Edits to a nanobody against the HscB J domain

The target was the J domain of the co-chaperone protein HscB homolog from Colwellia psychrerythraea.

Target sequence: NYFQLFNIEVSFDVDLQQLSSSYQTLQKTVHPDKFAHASEQEQRIAVQKSAQINDAYQTLKNPLQRAEYILVQ

Starting nanobody, numbered sequentially along the chain: EVQLVESGGGLVQPGGSLRLSCAASGGTLSGSIVGWFRQAPGKEREFVAAIIVSLGLTAYADSVKGRFTISADNSKNTAYLQMNSLKPEDTAVYYCAKLVGPNEYDWGQGTLVTVSS

This is the structural model for those sequences.
């Protein structure tokens, strides 16, 4: 789930600074600069992972979207 | 665009109760997640409670759990926040909000709640 992705506890109250720091760390691991000489498949996987990390971040940083995610999953 | 109007704020003693209302117009609450937020002087706005109106599922910040109850009445197109056992720390402007898209909210104007002797 999204909380596990960022290594944070499931809660309606989230430390946004901690979340942002985890997000930035994760995005560095899939940044295009790290895959400039990788295969096309590896580059596509990195782009897909970057989008997934961003979608999870946008959901958890937004209080009502976070609440919806917790309540409906 | 949905317009949200909060009411019910006022001055109350510690331990007292207030019920806030959030009346919606120009759209319905029934297809939405609706929340209450609050902002104390000198602090950032914080989440208080949310309800998925169609499912009746509710969420609360830890600081208000057990004391506050969020609800909605679809026939009146209105959401409510029942606040019990109020503390001075609950003093804030309370805002109603409706999620309308990714990171996009319709906000009310706010209603002031003051908890003081």
């Amino acid at each position: 789930n999204y909380f596990q992705l960022f290594n944070i506890e499931v809660s309606f109250d989230v430390d946004l600074q901690q979340l942002s720091s985890s997000y930035q760390t994760l995005q560095k691991t899939v940044h295009p600069d790290k895959f400039a000489h990788a295969s096309e498949q590896e580059q596509r996987i990195a782009v897909q992972k970057s989008a997934q990390i961003n979608d999870a971040y946008q959901t958890l940083k937004n209080p009502l979207q976070r609440a919806e995610y917790i309540l409906v999953q | 665009e949905v317009q949200l109007v909060e009411s019910g704020g006022g001055l109350v003693q510690p331990g007292g109760s207030l019920r806030l209302s959030c009346a919606a117009s120009g759209g319905t609450l029934s297809g939405s997640i609706v929340g209450w937020f609050r902002q104390a002087p000198g602090k950032e706005r914080e989440f208080v409670a949310a309800i998925i109106v169609s499912l009746g599922l509710t969420a609360y910040a830890d600081s208000v759990k057990g004391r506050f109850t969020i609800s909605a009445d679809n026939s009146k197109n209105t959401a409510y926040l029942q606040m019990n056992s109020l503390k001075p720390e609950d003093t804030a402007v309370y805002y109603c909000a409706k999620l309308v898209g990714p990171n996009e909210y319709d906000w009310g104007q706010g209603t002031l709640v003051t908890v003081s002797s």

All structures and outcomes were computed, and none was confirmed by experiment.

(1) The first round assessed alanine 50 to valine in CDR2; the binder was predicted to underperform its parent, the starting design. Ala50 only grazed target Leu64 and Ala67, whereas Val50 packed against both. Binder Ile33 lost its contact with target Ala67, suggesting that the two branched side chains competed for space.

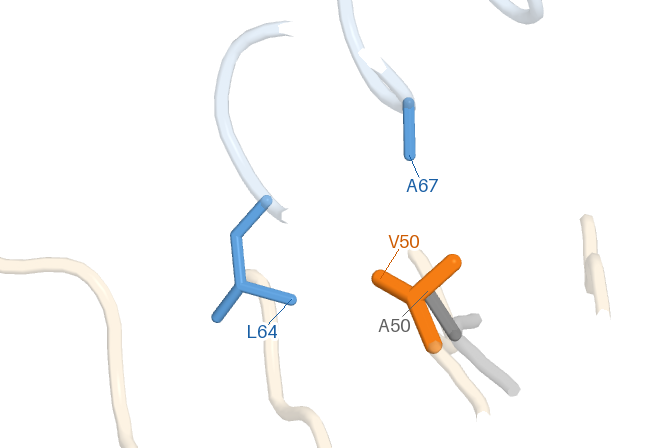
Alanine 50 to valine beside target Leu64 and Ala67, with the old side chain gray, the new one orange and target residues blue. These views use one predicted model apiece and draw its polar contacts as dashes; the text goes by what most predictions agree on, which may be fewer bonds.

(2) A variant combining isoleucine 33 to proline in CDR1 with leucine 99 to lysine and tyrosine 105 to valine in CDR3 was set against the parent, and its predicted binding was superior. Position 99 exchanged packing against target Leu64 and Gln65 for a salt bridge to Glu68. Pro33 still met target Leu64 and Glu68 but not Ala67. Val105 lay against target Asn62 and Leu64, without the tyrosine's hydrogen bond to the Leu64 backbone. Binder Phe47 also shifted from target Pro63 and Leu64 to Phe12 and Asp13. The charge pairing plausibly helped, but no edit was isolated. All three were carried forward.

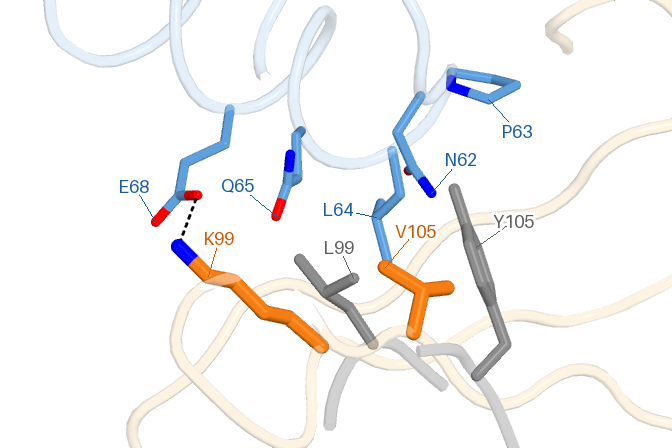
Tyrosine 105 to valine and leucine 99 to lysine, with target Asn62, Pro63, Leu64, Gln65 and Glu68.

(3) With leucine 57 to tyrosine in CDR2, modelled binding fell far below the parent's. Leu57 had rested against target Leu71, which Tyr57 scarcely reached, and binder Val105 lost contact with target Asn62. The rigid ring probably fitted this nonpolar spot less well than leucine.

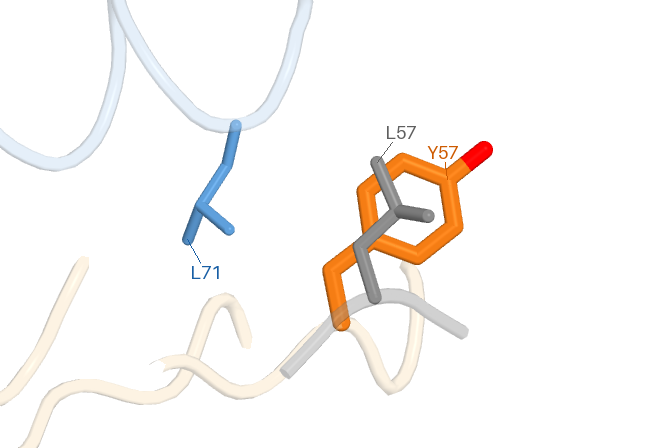
Leucine 57 to tyrosine, with target Leu71.

(4) The predicted effect of alanine 50 to valine, now made on the round 2 parent, was positive. Val50 turned marginal contacts with target Ala67 and Leu71 into packing, although binder Ala59 lost touch with Leu71. The reversal from round 1 suggested that the intervening edits had made room for a larger nonpolar group. This variant became the parent.

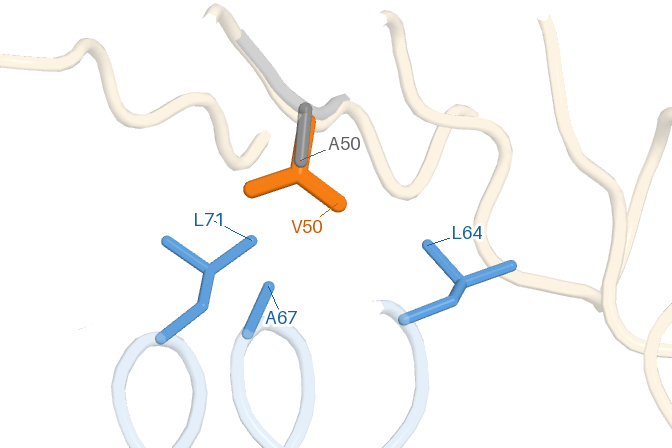
Alanine 50 to valine, with target Leu64, Ala67 and Leu71.

(5) When valine 105 to serine was introduced in CDR3, binding was expected to be better. Packing against target Leu64 gave way to a hydrogen bond with Gln65. Binder Gly101 and Glu104 gained backbone hydrogen bonds to the same glutamine, while binder Asn103 lost its bonds there. The small hydroxyl side chain may have let the loop settle around the target's amide. The edit was retained.

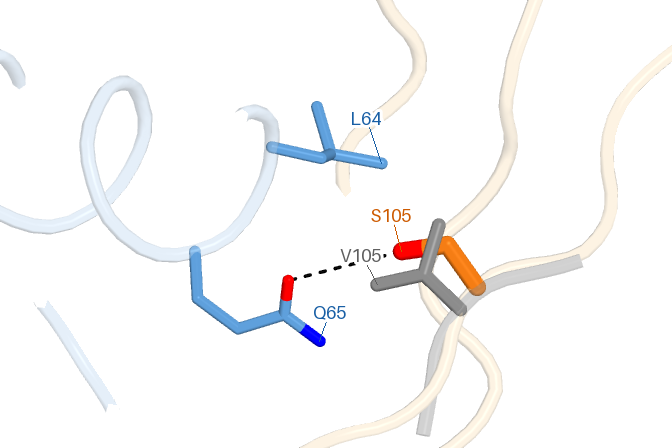
Valine 105 to serine, with target Leu64 and Gln65.

(6) The alanine 59 to leucine edit in CDR2 hurt predicted binding. Ala59 contacted target Phe12, and Leu59 reached Ile70 and Leu71 as well. The added contacts did not explain the decline, although crowding was a possibility.

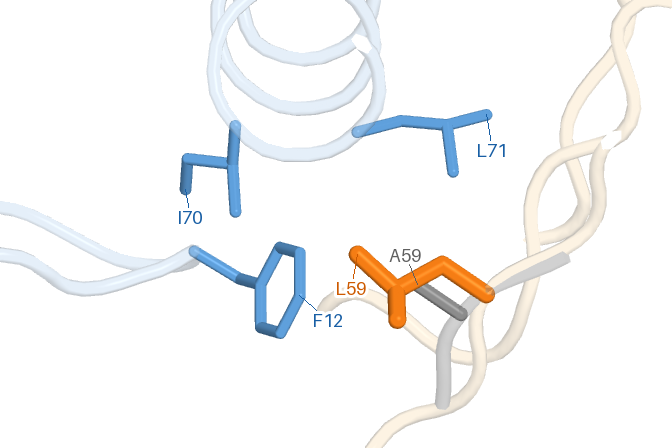
Alanine 59 to leucine, with target Phe12, Ile70 and Leu71.

(7) This round assessed leucine 55 to arginine in CDR2; the binder was predicted to perform like the parent. Both side chains merely brushed target Val72, so the position was probably too peripheral for the added charge to matter. Leu55 was kept.

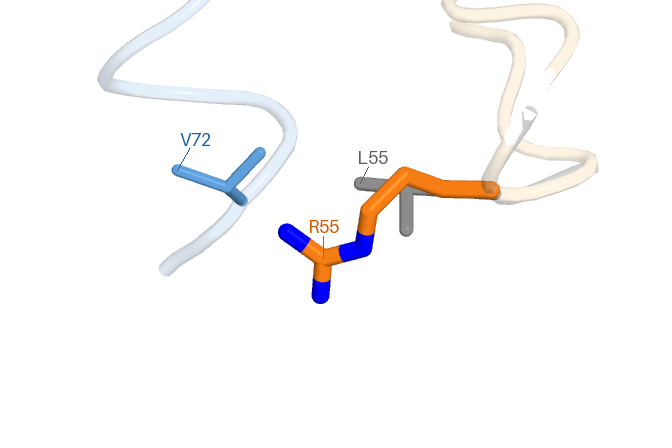
Leucine 55 to arginine, with target Val72.

(8) A CDR3 variant with lysine 99 to leucine, glycine 101 to serine and glutamate 104 to proline was compared with the parent, and its computed binding was far inferior. In the parent, Lys99 paired with target Glu68, and the other two residues made backbone hydrogen bonds to target Gln65. The variant could not be placed reliably on the target, leaving its contacts unknown. Leucine lacks a charge and proline a backbone NH, but blame could not be assigned to one edit.

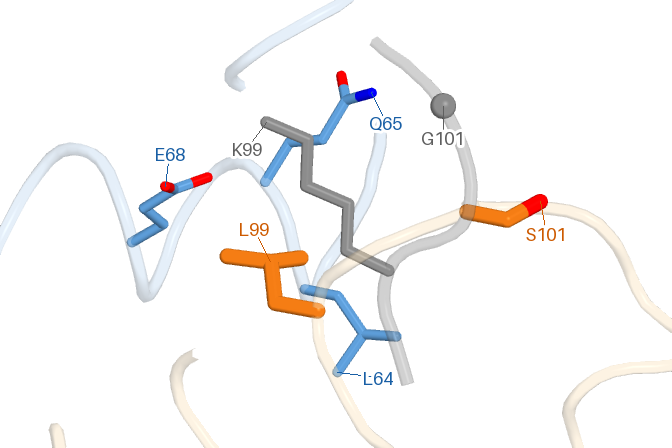
Lysine 99 to leucine and glycine 101 to serine, with target Leu64, Gln65 and Glu68.

(9) With asparagine 103 to aspartate in CDR3, predicted binding paralleled the parent's. Asn103 had leaned on target Gln58, whereas Asp103 only skimmed Gln58, Asn62 and Gln65. Binder Lys99 gained contact with target Leu64, so the changes may have been minor or offsetting. The edit was not adopted.

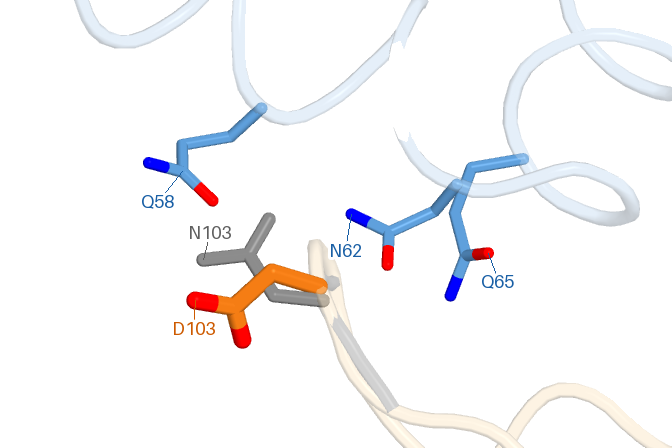
Asparagine 103 to aspartate, with target Gln58, Asn62 and Gln65.

(10) The joint effect of leucine 57 to arginine, lysine 99 to leucine and asparagine 103 to aspartate on modelled binding was strongly negative. Arg57 traded packing against target Leu71 for a hydrogen bond to its backbone. Leu99 met target Leu64 and Gln65 but could not form the salt bridge to Glu68. Asp103 gained a backbone hydrogen bond to target Gln65 as binder Gly101 and Glu104 lost theirs. Since Asp103 alone had been neutral, the other two edits were the likelier causes.

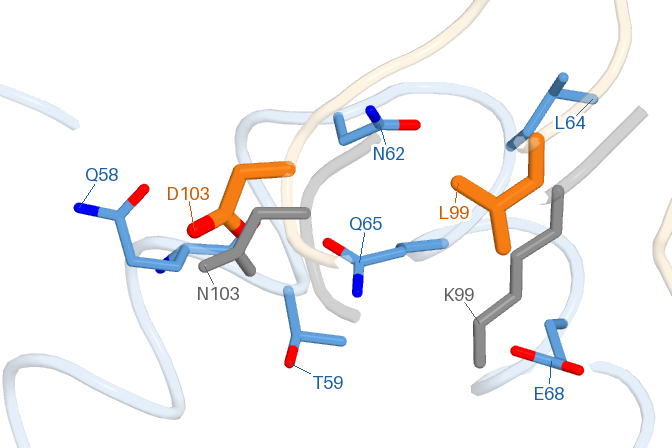
Lysine 99 to leucine and asparagine 103 to aspartate, with target Gln58, Thr59, Asn62, Leu64, Gln65 and Glu68.

(11) When proline 33 to glutamate was introduced in CDR1, binding was expected to be poorer. Both residues contacted target Glu68, but Glu33 brought a negative charge close to it. Repulsion probably outweighed a new backbone hydrogen bond between binder Pro102 and target Gln65.

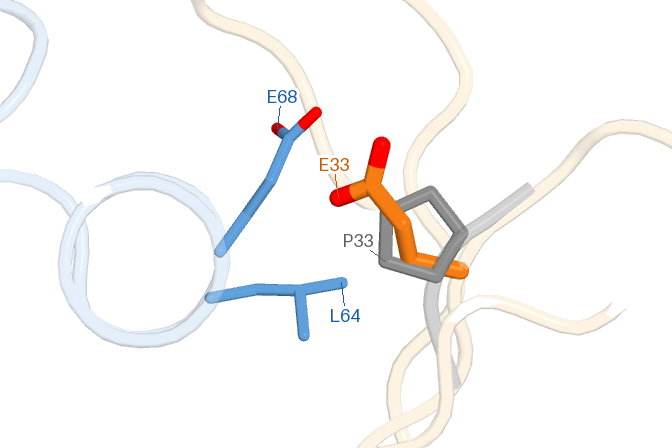
Proline 33 to glutamate, with target Leu64 and Glu68.

(12) The proline 33 to tyrosine edit hurt predicted binding severely. Tyr33 kept the contact with target Glu68 and added a hydrogen bond to it. At target Gln65, binder Pro102 gained a backbone hydrogen bond and binder Lys99 lost its packing. Tyrosine is uncharged, so its bulk may instead have disturbed the lysine's position.

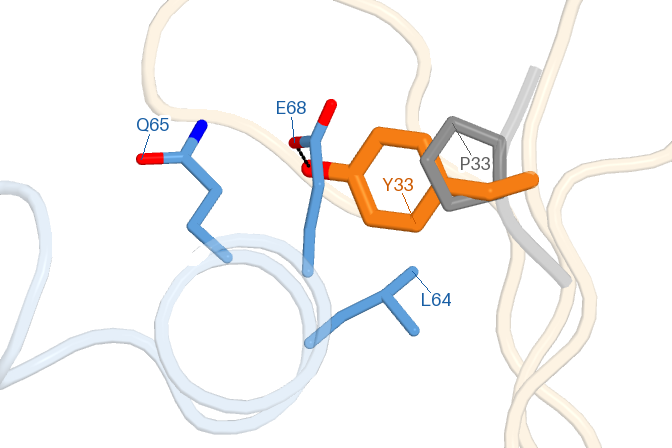
Proline 33 to tyrosine, with target Leu64, Gln65 and Glu68.

(13) This round assessed alanine 97 to leucine, glycine 101 to tyrosine and glutamate 104 to valine in CDR3; the binder was predicted to underperform the parent by a wide margin. Position 97 stayed at the fringe of target Leu64, Tyr101 found no consistent partner, and Val104 hardly reached target Asn62. Binder positions 101, 104 and 105 all lost their hydrogen bonds to target Gln65, suggesting that the edits, singly or together, had disrupted the loop.

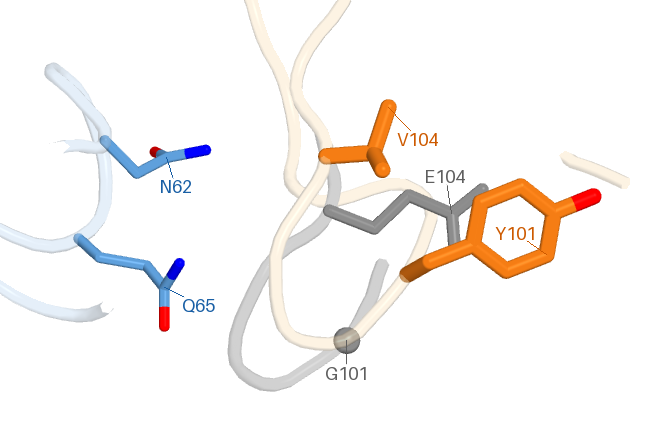
Glutamate 104 to valine and glycine 101 to tyrosine, with target Asn62 and Gln65.

(14) The glycine 35 to phenylalanine variant in CDR1 was set against the parent, and its computed binding was far inferior. Gly35 had minimal contact with target Leu64, whereas the ring pressed against Leu64 and Ala67. Meanwhile, binder Val50 lost its packing with target Ala67, as did binder Lys99 with target Gln65 and Glu68. The ring probably acted as a wedge.

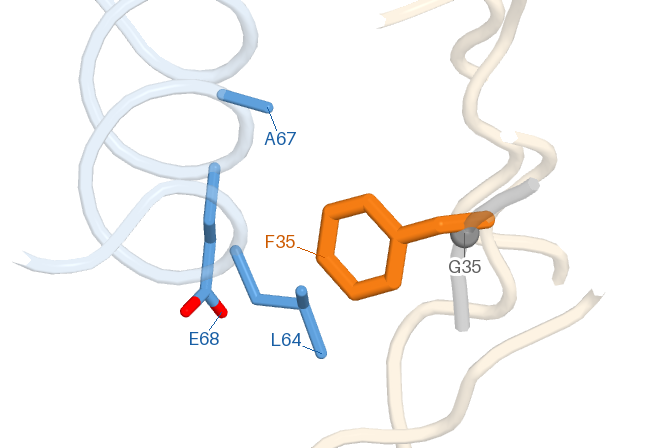
Glycine 35 to phenylalanine, with target Leu64, Ala67 and Glu68.

(15) With serine 105 to isoleucine, modelled binding fell short of the parent's. Ile105 covered target Asn62, Pro63 and Leu64, but the hydrogen bonds from binder positions 101, 104 and 105 to target Gln65 disappeared. As in round 5, this polar network appeared more valuable than nonpolar contact.

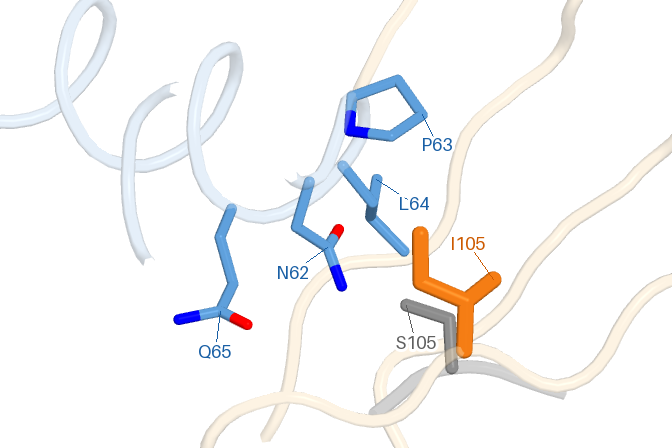
Serine 105 to isoleucine, with target Asn62, Pro63, Leu64 and Gln65.

(16) The predicted effect of glutamate 104 to threonine was neutral. Thr104 preserved the backbone hydrogen bond to target Gln65, which apparently did not require an acidic side chain. The parent was unchanged.

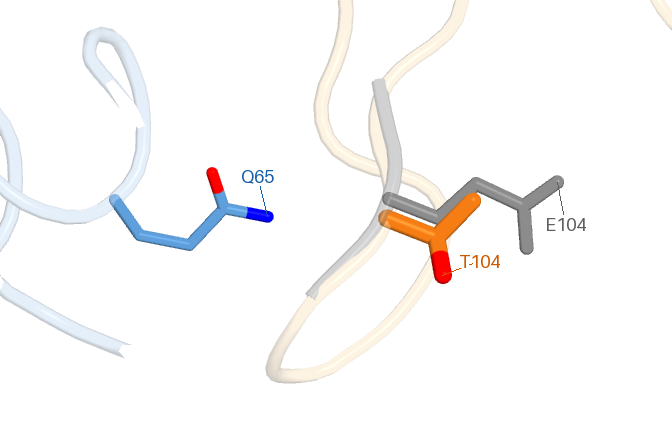
Glutamate 104 to threonine, with target Gln65.

The best design was the one from round 5, carrying Pro33, Val50, Lys99 and Ser105. It was predicted to bind far better than the starting nanobody, and its interface was modelled with confidence.

Final sequence: EVQLVESGGGLVQPGGSLRLSCAASGGTLSGSPVGWFRQAPGKEREFVAVIIVSLGLTAYADSVKGRFTISADNSKNTAYLQMNSLKPEDTAVYYCAKKVGPNESDWGQGTLVTVSS

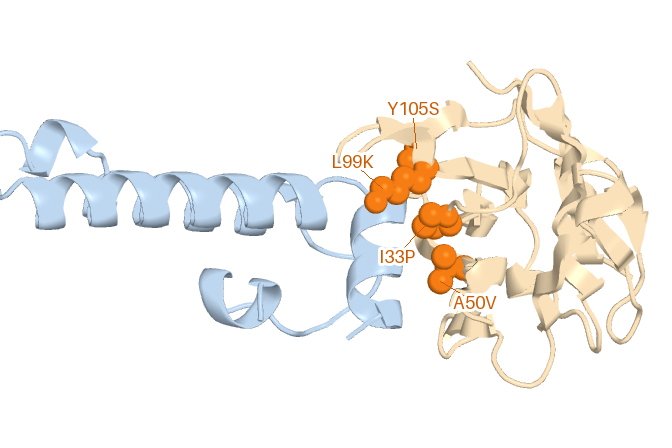
The final complex, with the target pale blue, the binder pale orange and side chains that differ from the start as orange spheres.

The predictions favored a binder that satisfied two polar target residues, Glu68 and Gln65. Glu68 was best served by a positively charged lysine at binder position 99 and a compact, uncharged proline at 33, although the lysine was never tested alone. Gln65 was best served by a small hydrogen-bonding serine at binder position 105, together with the backbone at 101 and 104. On the target's nonpolar surface, the preferred binder residues were modest in size: Val50 against Ala67, once the round 2 edits were present, Ile52 and Leu57 against Leu71, and Ala59 against Phe12. The unedited framework aromatics Phe37, Phe47 and Trp107 completed the packing, and binder positions 55, 103 and 104 each tolerated the one edit tried alone.

The predictions disfavored an acidic residue at binder position 33, aromatic rings at 33, 35 or 57, leucine at 59, branched nonpolar residues in place of Ser105, and combinations that removed Lys99 or Gly101. Added contacts did not improve predicted binding when they came at the expense of the interactions around target Gln65 and Glu68.